Researcher: The target is Plasmid stabilization system protein: MSFQVRLNKKIRSILFSLPRSHQVRIGGLIDKLSENPYPSKARFVAISSANFDIKKCKGHQTRFRVQLGEYRLIYEVDEPNQLVLILKLDTRGDAY

The starting nanobody is: EVQLVESGGGLVQAGGSLRLSCVASGITLPRVNWAWYRQPPGNERDWVATIFSSIEFYADSVKGRFTVSRDNAKNTLYLQMNSLEPEDTATYYCWDQDLDIWGQGTLVTVSS

Predicted structure:
Amino acid sequence: MSFQVRLNKKIRSILFSLPRSHQVRIGGLIDKLSENPYPSKARFVAISSANFDIKKCKGHQTRFRVQLGEYRLIYEVDEPNQLVLILKLDTRGDAY
Amino acid sequence: EVQLVESGGGLVQAGGSLRLSCVASGITLPRVNWAWYRQPPGNERDWVATIFSSIEFYADSVKGRFTVSRDNAKNTLYLQMNSLEPEDTATYYCWDQDLDIWGQGTLVTVSS
Repeated sequence: MSFQVRLNKKIRSILFSLPRSHQVRIGGLIDKLSENPYPSKARFVAISSANFDIKKCKGHQTRFRVQLGEYRLIYEVDEPNQLVLILKLDTRGDAY
Repeated sequence: EVQLVESGGGLVQAGGSLRLSCVASGITLPRVNWAWYRQPPGNERDWVATIFSSIEFYADSVKGRFTVSRDNAKNTLYLQMNSLEPEDTATYYCWDQDLDIWGQGTLVTVSS
């Protein structure tokens, strides 16, 4: 039914440092991921979350990425445990 | 105009529990970063807990004792405080980070 979304202290710190509008957009993405973390082949009526462009990461079966303007979020889906693990939140200053 | 109103503060003995509420008015549906902060007497405001979308974050000093939650139908943010200690004595404020607005605060006093 729904997934628990988790993120570590490093990702949390990055998230809280972002401008409010970016935090709101990421919050919407997190809501979408908790409902359905997979790419939008879903034709469901979803609140605003249907606009996220989710792509599978190369060489991974359960890892996905989403571009959000100048930010990129990478996550892993642990379906047996109903978890979504946020692995990386890059600002446009990638890797730094 | 958006307003946040905290309530539920009061006097409680150490080890006790208290539930704070923060009601938002003038907004349609908060999907944003809501937080509780506290200001001990004579000290700076300290972060307590945040609810961001469906994710909860806590200051180390309150982990395992406090639980933040929200009810979107009521536009209300909650803070359940258990195992209260005298060091938790403070005025508690809610904050909507999206709008950068604060409530007026509710005083919590924990006596030993």

Modeller: All structures and outcomes here are computed predictions, with nothing measured in a lab.

Researcher: Would swapping the starting binder for the Gln97 to His variant, in CDR3, improve our predicted hit?

Modeller: Gln97 has no contacts to go by, since the starting design has no reliable placement on the target. Yes, a predicted improvement, and it becomes the template, the design that further edits build on. His97 only grazes target Phe16 and Gln23, so the contacts hardly explain the gain.

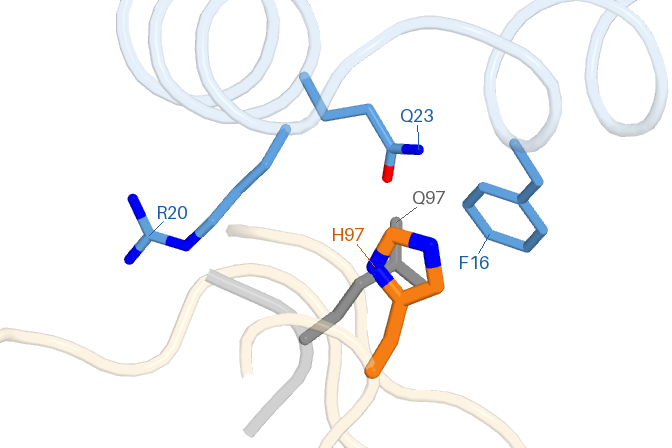
Gln97 to His, with the old side chain gray, the new one orange, and target Phe16, Arg20 and Gln23 blue. The close-ups each come from a single predicted structure, whose polar contacts are dashed; the text counts only contacts that most of the models share.

Researcher: Binder Phe57, in CDR2, rests against target Leu7, Arg12 and Phe16. What would you expect Phe57 to Tyr to do to binding?

Modeller: Probably weaken it. The variant cannot be placed with confidence. The added hydroxyl may be costly to bury in this largely greasy patch.

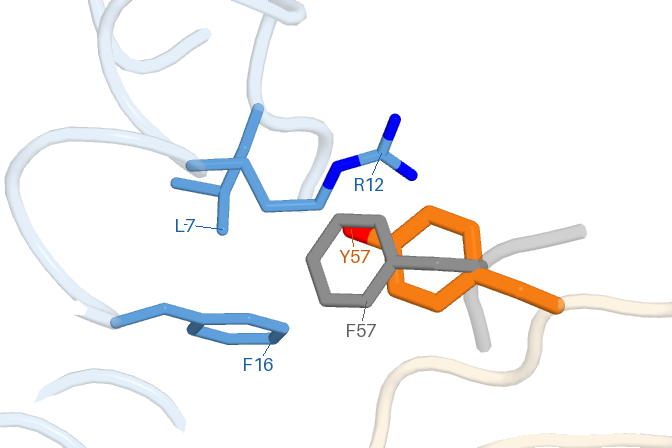
Phe57 to Tyr, with target Leu7, Arg12 and Phe16.

Researcher: In CDR1, Asn33 hydrogen-bonds to target Gln23, and in CDR2, Ser54 brushes target Ile30, Asp31 and Ser34. Are Asn33 to Arg and Ser54 to Thr together predicted to make the binder stick better?

Modeller: Yes, predicted binding improves, and both join the template. Arg33 keeps the hydrogen bond and also lies against target Phe16, while Thr54 adds a faint touch on target Val5. Binder His97 now settles against target Arg20 and Gln23. Arginine's long chain plausibly supplies packing along with a polar tip, but neither edit can be credited alone.

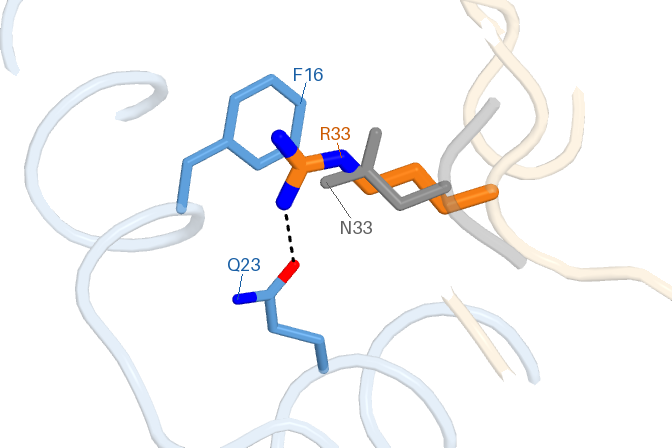
Asn33 to Arg, with target Phe16 and Gln23.

Researcher: Binder Ser53, in CDR2, nestles against target Gly27 and Ile30, hydrogen-bonding to the backbone of Gly27 and Asp31 and to the Asp31 side chain. Is Ser53 to Tyr expected to gain or lose affinity?

Modeller: It is expected to lose a great deal. Tyr53 contacts target Val24, Gly27 and Asp31 without those hydrogen bonds. Binder Val32 leaves target Val24, and binder Arg33 and His97 lose their hydrogen bonds, though binder Asp98 gains a salt bridge to target Arg20. The ring probably needs more room than this helix face allows.

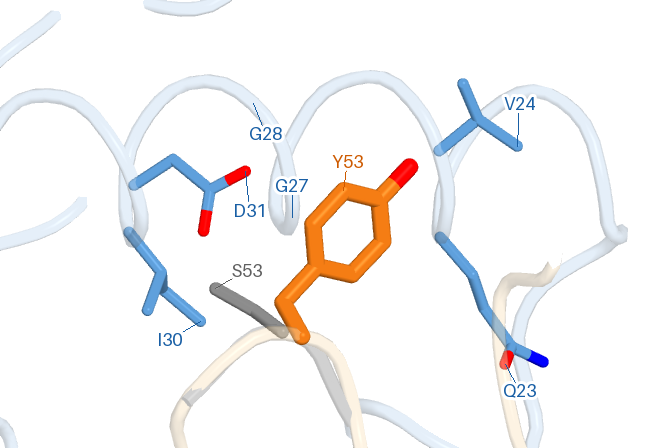
Ser53 to Tyr, with target Gln23, Val24, Gly27, Gly28, Ile30 and Asp31.

Researcher: At that same hydrogen-bonding serine, would swapping the template for the Ser53 to Asn variant improve our hit?

Modeller: No, a large predicted setback. Asn53 still bonds to the target's Gly27 backbone and Asp31 side chain, but loses the Asp31 backbone bond and the Ile30 contact. Binder His97 also slips off target Gln23. Polarity alone seems insufficient, and serine's small size probably matters.

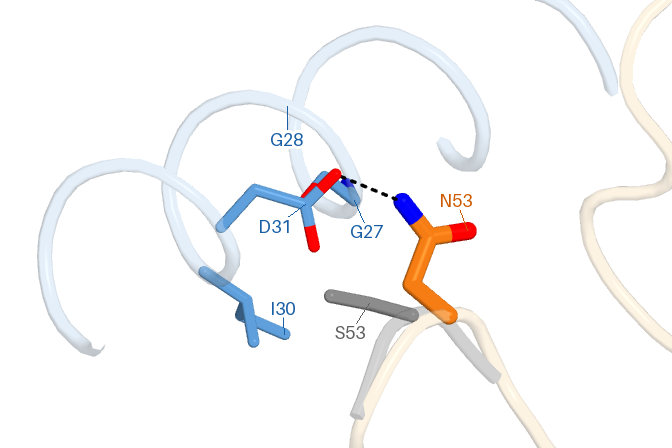
Ser53 to Asn, with target Gly27, Gly28, Ile30 and Asp31.

Researcher: Binder Thr54 skims target Val5, Ile30, Asp31 and Ser34, and Asp100 in CDR3 forms a salt bridge with target Arg20. What would you expect Thr54 to Tyr plus Asp100 to Arg to do to binding?

Modeller: I would expect it to weaken greatly. No dependable pose emerges. Arginine could repel target Arg20, and tyrosine could crowd the helix, but the two effects cannot be separated.

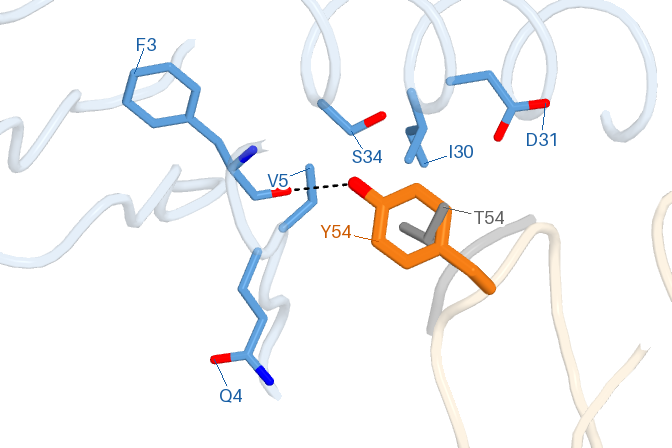
Thr54 to Tyr, with target Phe3, Gln4, Val5, Ile30, Asp31 and Ser34.

Researcher: Phe52, in CDR2, sits among target Leu15, Phe16, Gln23, Ile26, Gly27 and Ile30. Binder His97 lies against target Arg20 and Gln23, with a backbone hydrogen bond to Arg20. Do Phe52 to Met and His97 to Gln make the binder stick better in the prediction?

Modeller: No, predicted binding is far worse, with no trustworthy placement. Flexible methionine may fill the hydrophobic pocket less well than a ring, but this variant also undoes the earlier gain at position 97.

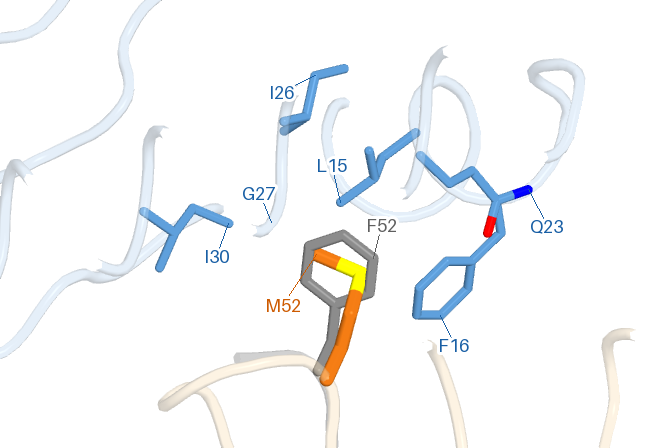
Phe52 to Met, with target Leu15, Phe16, Gln23, Ile26, Gly27 and Ile30.

Researcher: Returning to binder Phe57, on target Leu7, Arg12 and Phe16, assess whether Phe57 to Leu is likely to gain or lose predicted affinity.

Modeller: Likely to lose it. Leu57 keeps target Arg12 and Phe16 but no longer reaches Leu7, and binder Thr50 comes away from target Phe16. Taken with the tyrosine result, this suggests the patch prefers a large ring without a polar tip.

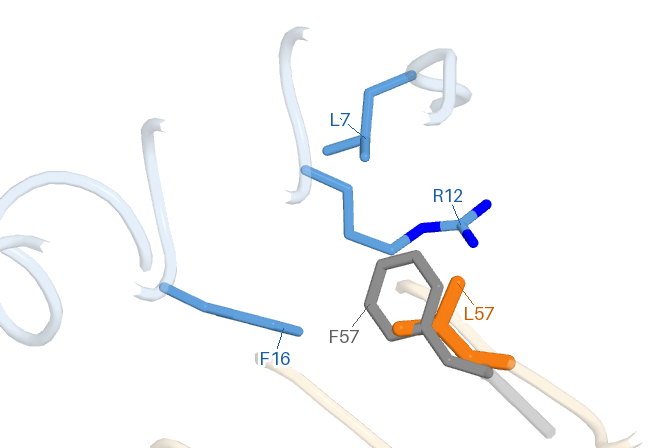
Phe57 to Leu, with target Leu7, Arg12 and Phe16.

Researcher: Binder Arg33 engages target Phe16 and Gln23, and binder His97 engages target Arg20 and Gln23. Would a variant with Arg33 to Asn and His97 to Asn improve on the template?

Modeller: No, a predicted setback. Both asparagines hydrogen-bond to target Gln23, and the backbone bond to target Arg20 survives, but the packing from both positions is gone. Hydrogen bonds apparently do not make up for the surface the larger residues cover.

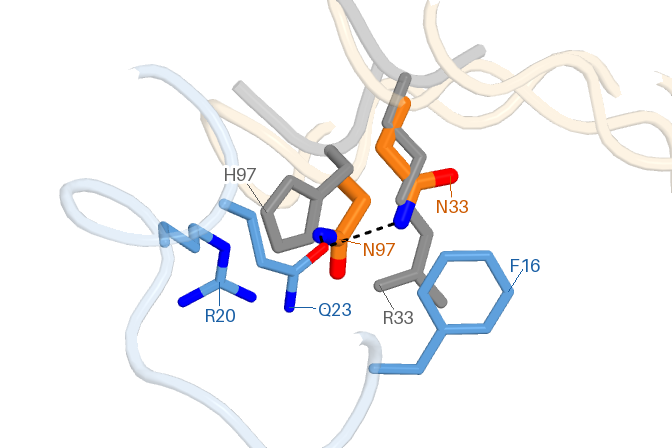
His97 to Asn and Arg33 to Asn, with target Phe16, Arg20 and Gln23.

Researcher: Ile55, in CDR2, tucks against target Val5, Leu7 and Ile30, while binder His97 still meets target Arg20 and Gln23. What should Ile55 to Phe plus His97 to Asn do to computed binding?

Modeller: Probably weaken it sharply. The binder finds no convincing position. A rigid ring may not fit where branched isoleucine does, although the histidine edit could share the blame.

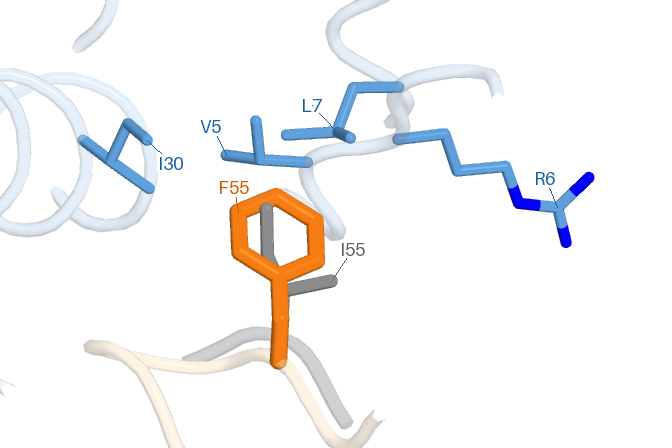
Ile55 to Phe, with target Val5, Arg6, Leu7 and Ile30.

Researcher: Val32, in CDR1, leans on target Val24, and binder Phe52 fills the pocket between target Phe16 and Ile30. Is Val32 to Ala with Phe52 to Trp expected to gain or lose affinity?

Modeller: A large loss is expected, and the pose becomes uncertain. Tryptophan may overfill the pocket, alanine may fall short of target Val24, or both.

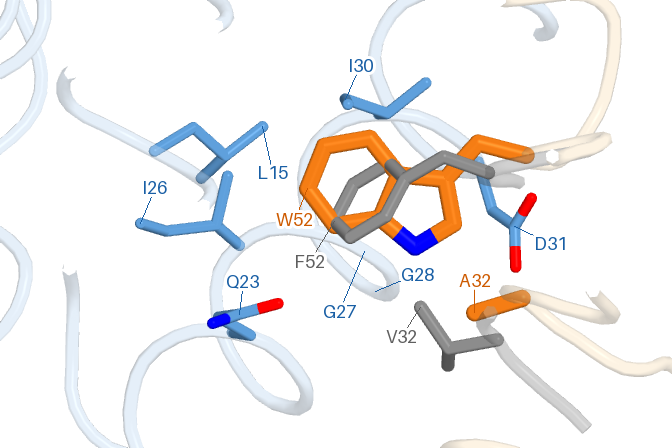
Phe52 to Trp and Val32 to Ala, with target Leu15, Gln23, Ile26, Gly27, Gly28, Ile30 and Asp31.

Researcher: Pro30, in CDR1, makes no consistent target contact, and Asp98, in CDR3, rests on target Val24. Would swapping in Pro30 to Arg and Asp98 to Glu improve our hit?

Modeller: Yes, a predicted improvement, and the template takes both. Arg30 forms a salt bridge with target Asp31, while Glu98 stays on target Val24. The new charge pair is a plausible cause, though no variant isolates it.

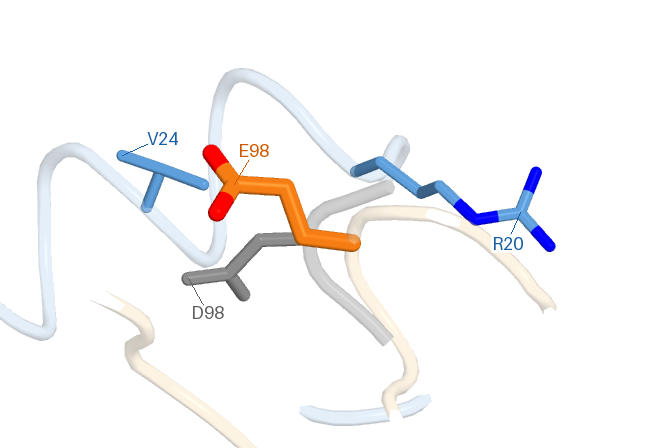
Asp98 to Glu, with target Arg20 and Val24.

Researcher: Binder Phe52 occupies its hydrophobic pocket, and binder Asp100 now only grazes target Arg20. Are Phe52 to Asp and Asp100 to Asn predicted to make the binder stick better?

Modeller: No, modelled binding is much worse, without a credible pose. Putting a short, charged side chain among target Leu15, Phe16, Ile26 and Ile30 is probably costly, though the lost charge at binder position 100 may contribute.

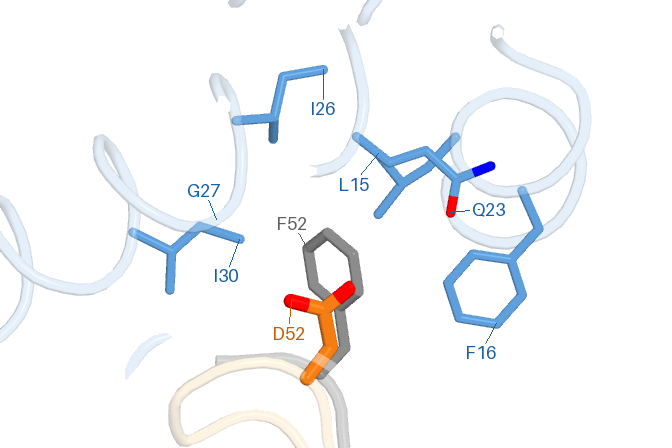
Phe52 to Asp, laid onto the template's pose, with target Leu15, Phe16, Gln23, Ile26, Gly27 and Ile30.

Researcher: Binder Arg30 pairs with target Asp31, and binder His97 lies on target Arg20 and Gln23. Assess whether Arg30 to Ser with His97 to Asn is likely to gain or lose predicted affinity.

Modeller: Likely to lose a lot. Ser30 has no lasting contact, Asn97 keeps only the backbone bond to target Arg20, and binder Glu98 leaves target Val24. Losing the salt bridge and the packing together probably explains the drop.

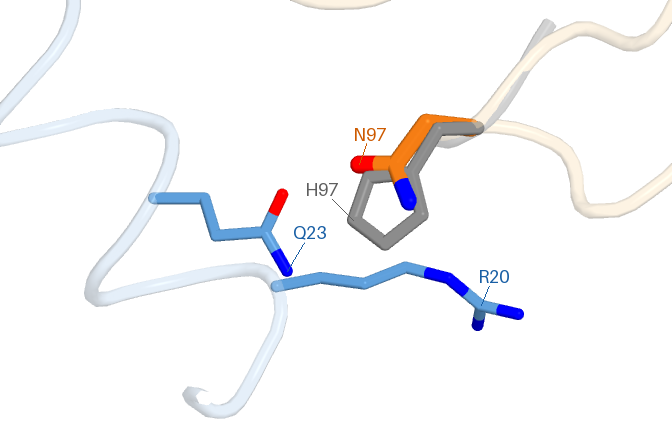
His97 to Asn, with target Arg20 and Gln23.

Researcher: Thr28 and Leu29, in CDR1, have no regular contact with the target. Would the variant with Thr28 to Ser and Leu29 to Val improve on the template?

Modeller: No, it is predicted to be a lateral change, so the template stays. Neither new residue engages the target, which probably explains why trimming them matters little.

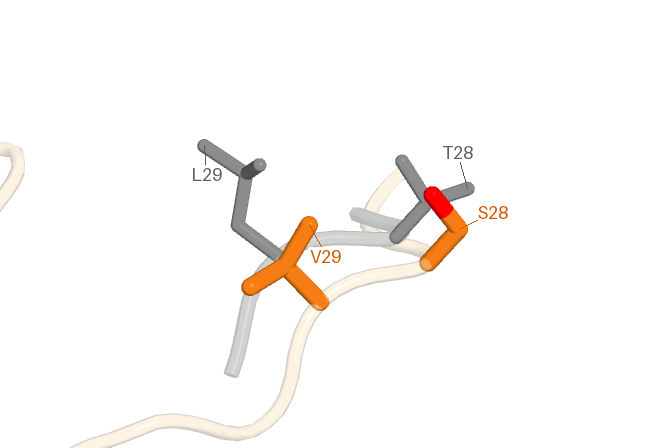
Thr28 to Ser and Leu29 to Val, with no target residue close enough to draw.

Researcher: Binder Thr54 lightly touches target Val5, Ile30, Asp31 and Ser34, and binder Glu98 sits on target Val24. What would you expect Thr54 to Val plus Glu98 to Lys to do to binding?

Modeller: Probably weaken it. Val54 packs more closely against target Val5 and Ser34, but Lys98 gives up target Val24 and just brushes Arg20. That lost contact and the nearby like charge may outweigh anything valine adds.

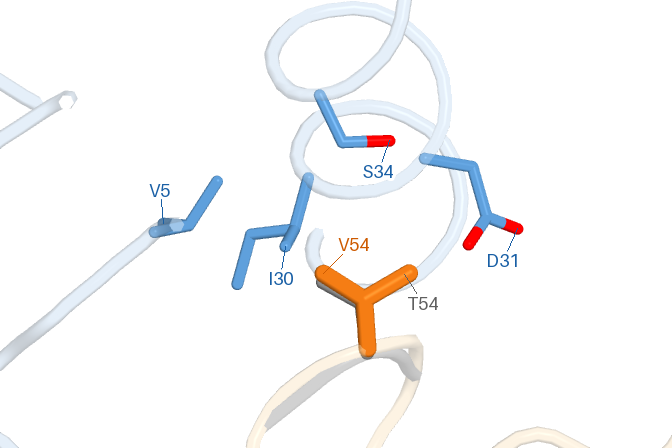
Thr54 to Val, with target Val5, Ile30, Asp31 and Ser34.

Researcher: With binder Phe57 on target Leu7, Arg12 and Phe16, and binder Glu98 on target Val24, do Phe57 to Arg and Glu98 to Asp make the modelled binder stick better?

Modeller: No, predicted binding is far worse, and no reliable pose remains. Arginine would bring a positive charge into a greasy patch beside target Arg12. Earlier templates tolerate Asp98, which points toward the arginine without proving it responsible.

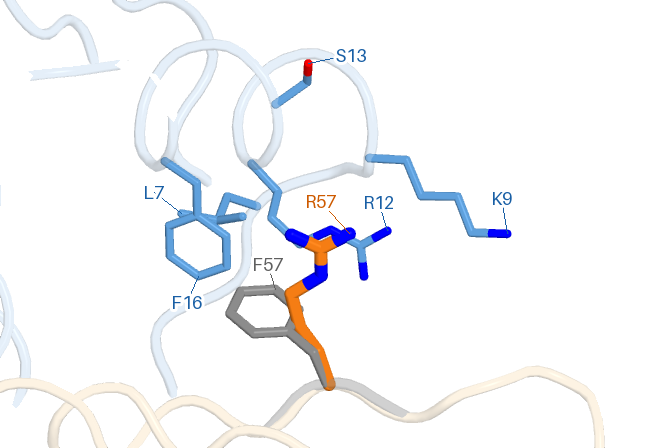
Phe57 to Arg, laid onto the template's pose, with target Leu7, Lys9, Arg12, Ser13 and Phe16.

Researcher: Glu56, in CDR2, has no stable target contact. Is Glu56 to Lys expected to gain or lose affinity?

Modeller: Likely neither; predicted affinity holds, and the template is unchanged. Lys56 also stays clear of the target, so even a charge reversal seems to go unfelt.

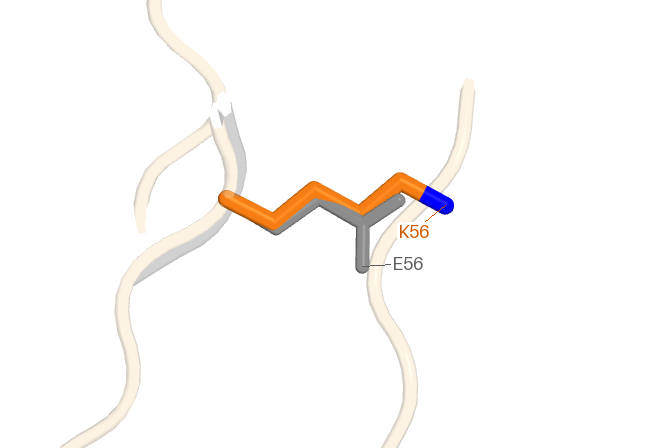
Glu56 to Lys, with no target residue close enough to draw.

Researcher: Which design is best overall?

Modeller: The template carrying Pro30 to Arg, Asn33 to Arg, Ser54 to Thr, Gln97 to His and Asp98 to Glu. It is predicted to be far better than the start, with moderate confidence in its interface.

Its sequence is: EVQLVESGGGLVQAGGSLRLSCVASGITLRRVRWAWYRQPPGNERDWVATIFSTIEFYADSVKGRFTVSRDNAKNTLYLQMNSLEPEDTATYYCWDHELDIWGQGTLVTVSS

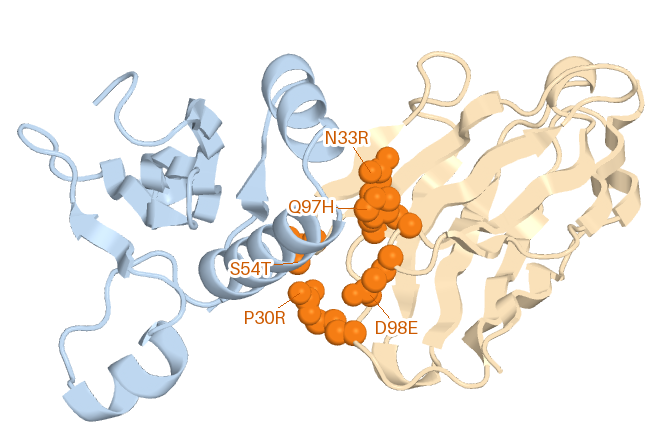
The final complex, with the target pale blue, the binder pale orange, and side chains that differ from the start as orange spheres.

Researcher: What does this target want from a binder?

Modeller: The predictions favor a closely fitted, mostly hydrophobic CDR2. Binder Phe52 fills the pocket lined by target Leu15, Phe16, Ile26 and Ile30, binder Ile55 covers target Val5, Leu7 and Ile30, and binder Phe57 spans target Leu7, Arg12 and Phe16. Binder position 53 suits a small hydrogen-bonding serine against target Gly27 and Asp31.

Around that core, they favor polar side chains with reach: binder Arg33 on target Phe16 and Gln23, binder His97 on target Arg20 and Gln23, and binder Arg30 opposite target Asp31. Binder Val32 and Glu98 cover target Val24, and framework Asp60 pairs with target Lys9.

They disfavor enlarging binder Ser53 and shrinking Phe57 or making it polar. Less certainly, because those edits come in pairs, they disfavor replacing binder Phe52 or His97, enlarging Ile55, and putting positive charges at 98 or 100 near target Arg20. The edits at binder positions 28, 29 and 56, which sit off the interface, make little predicted difference.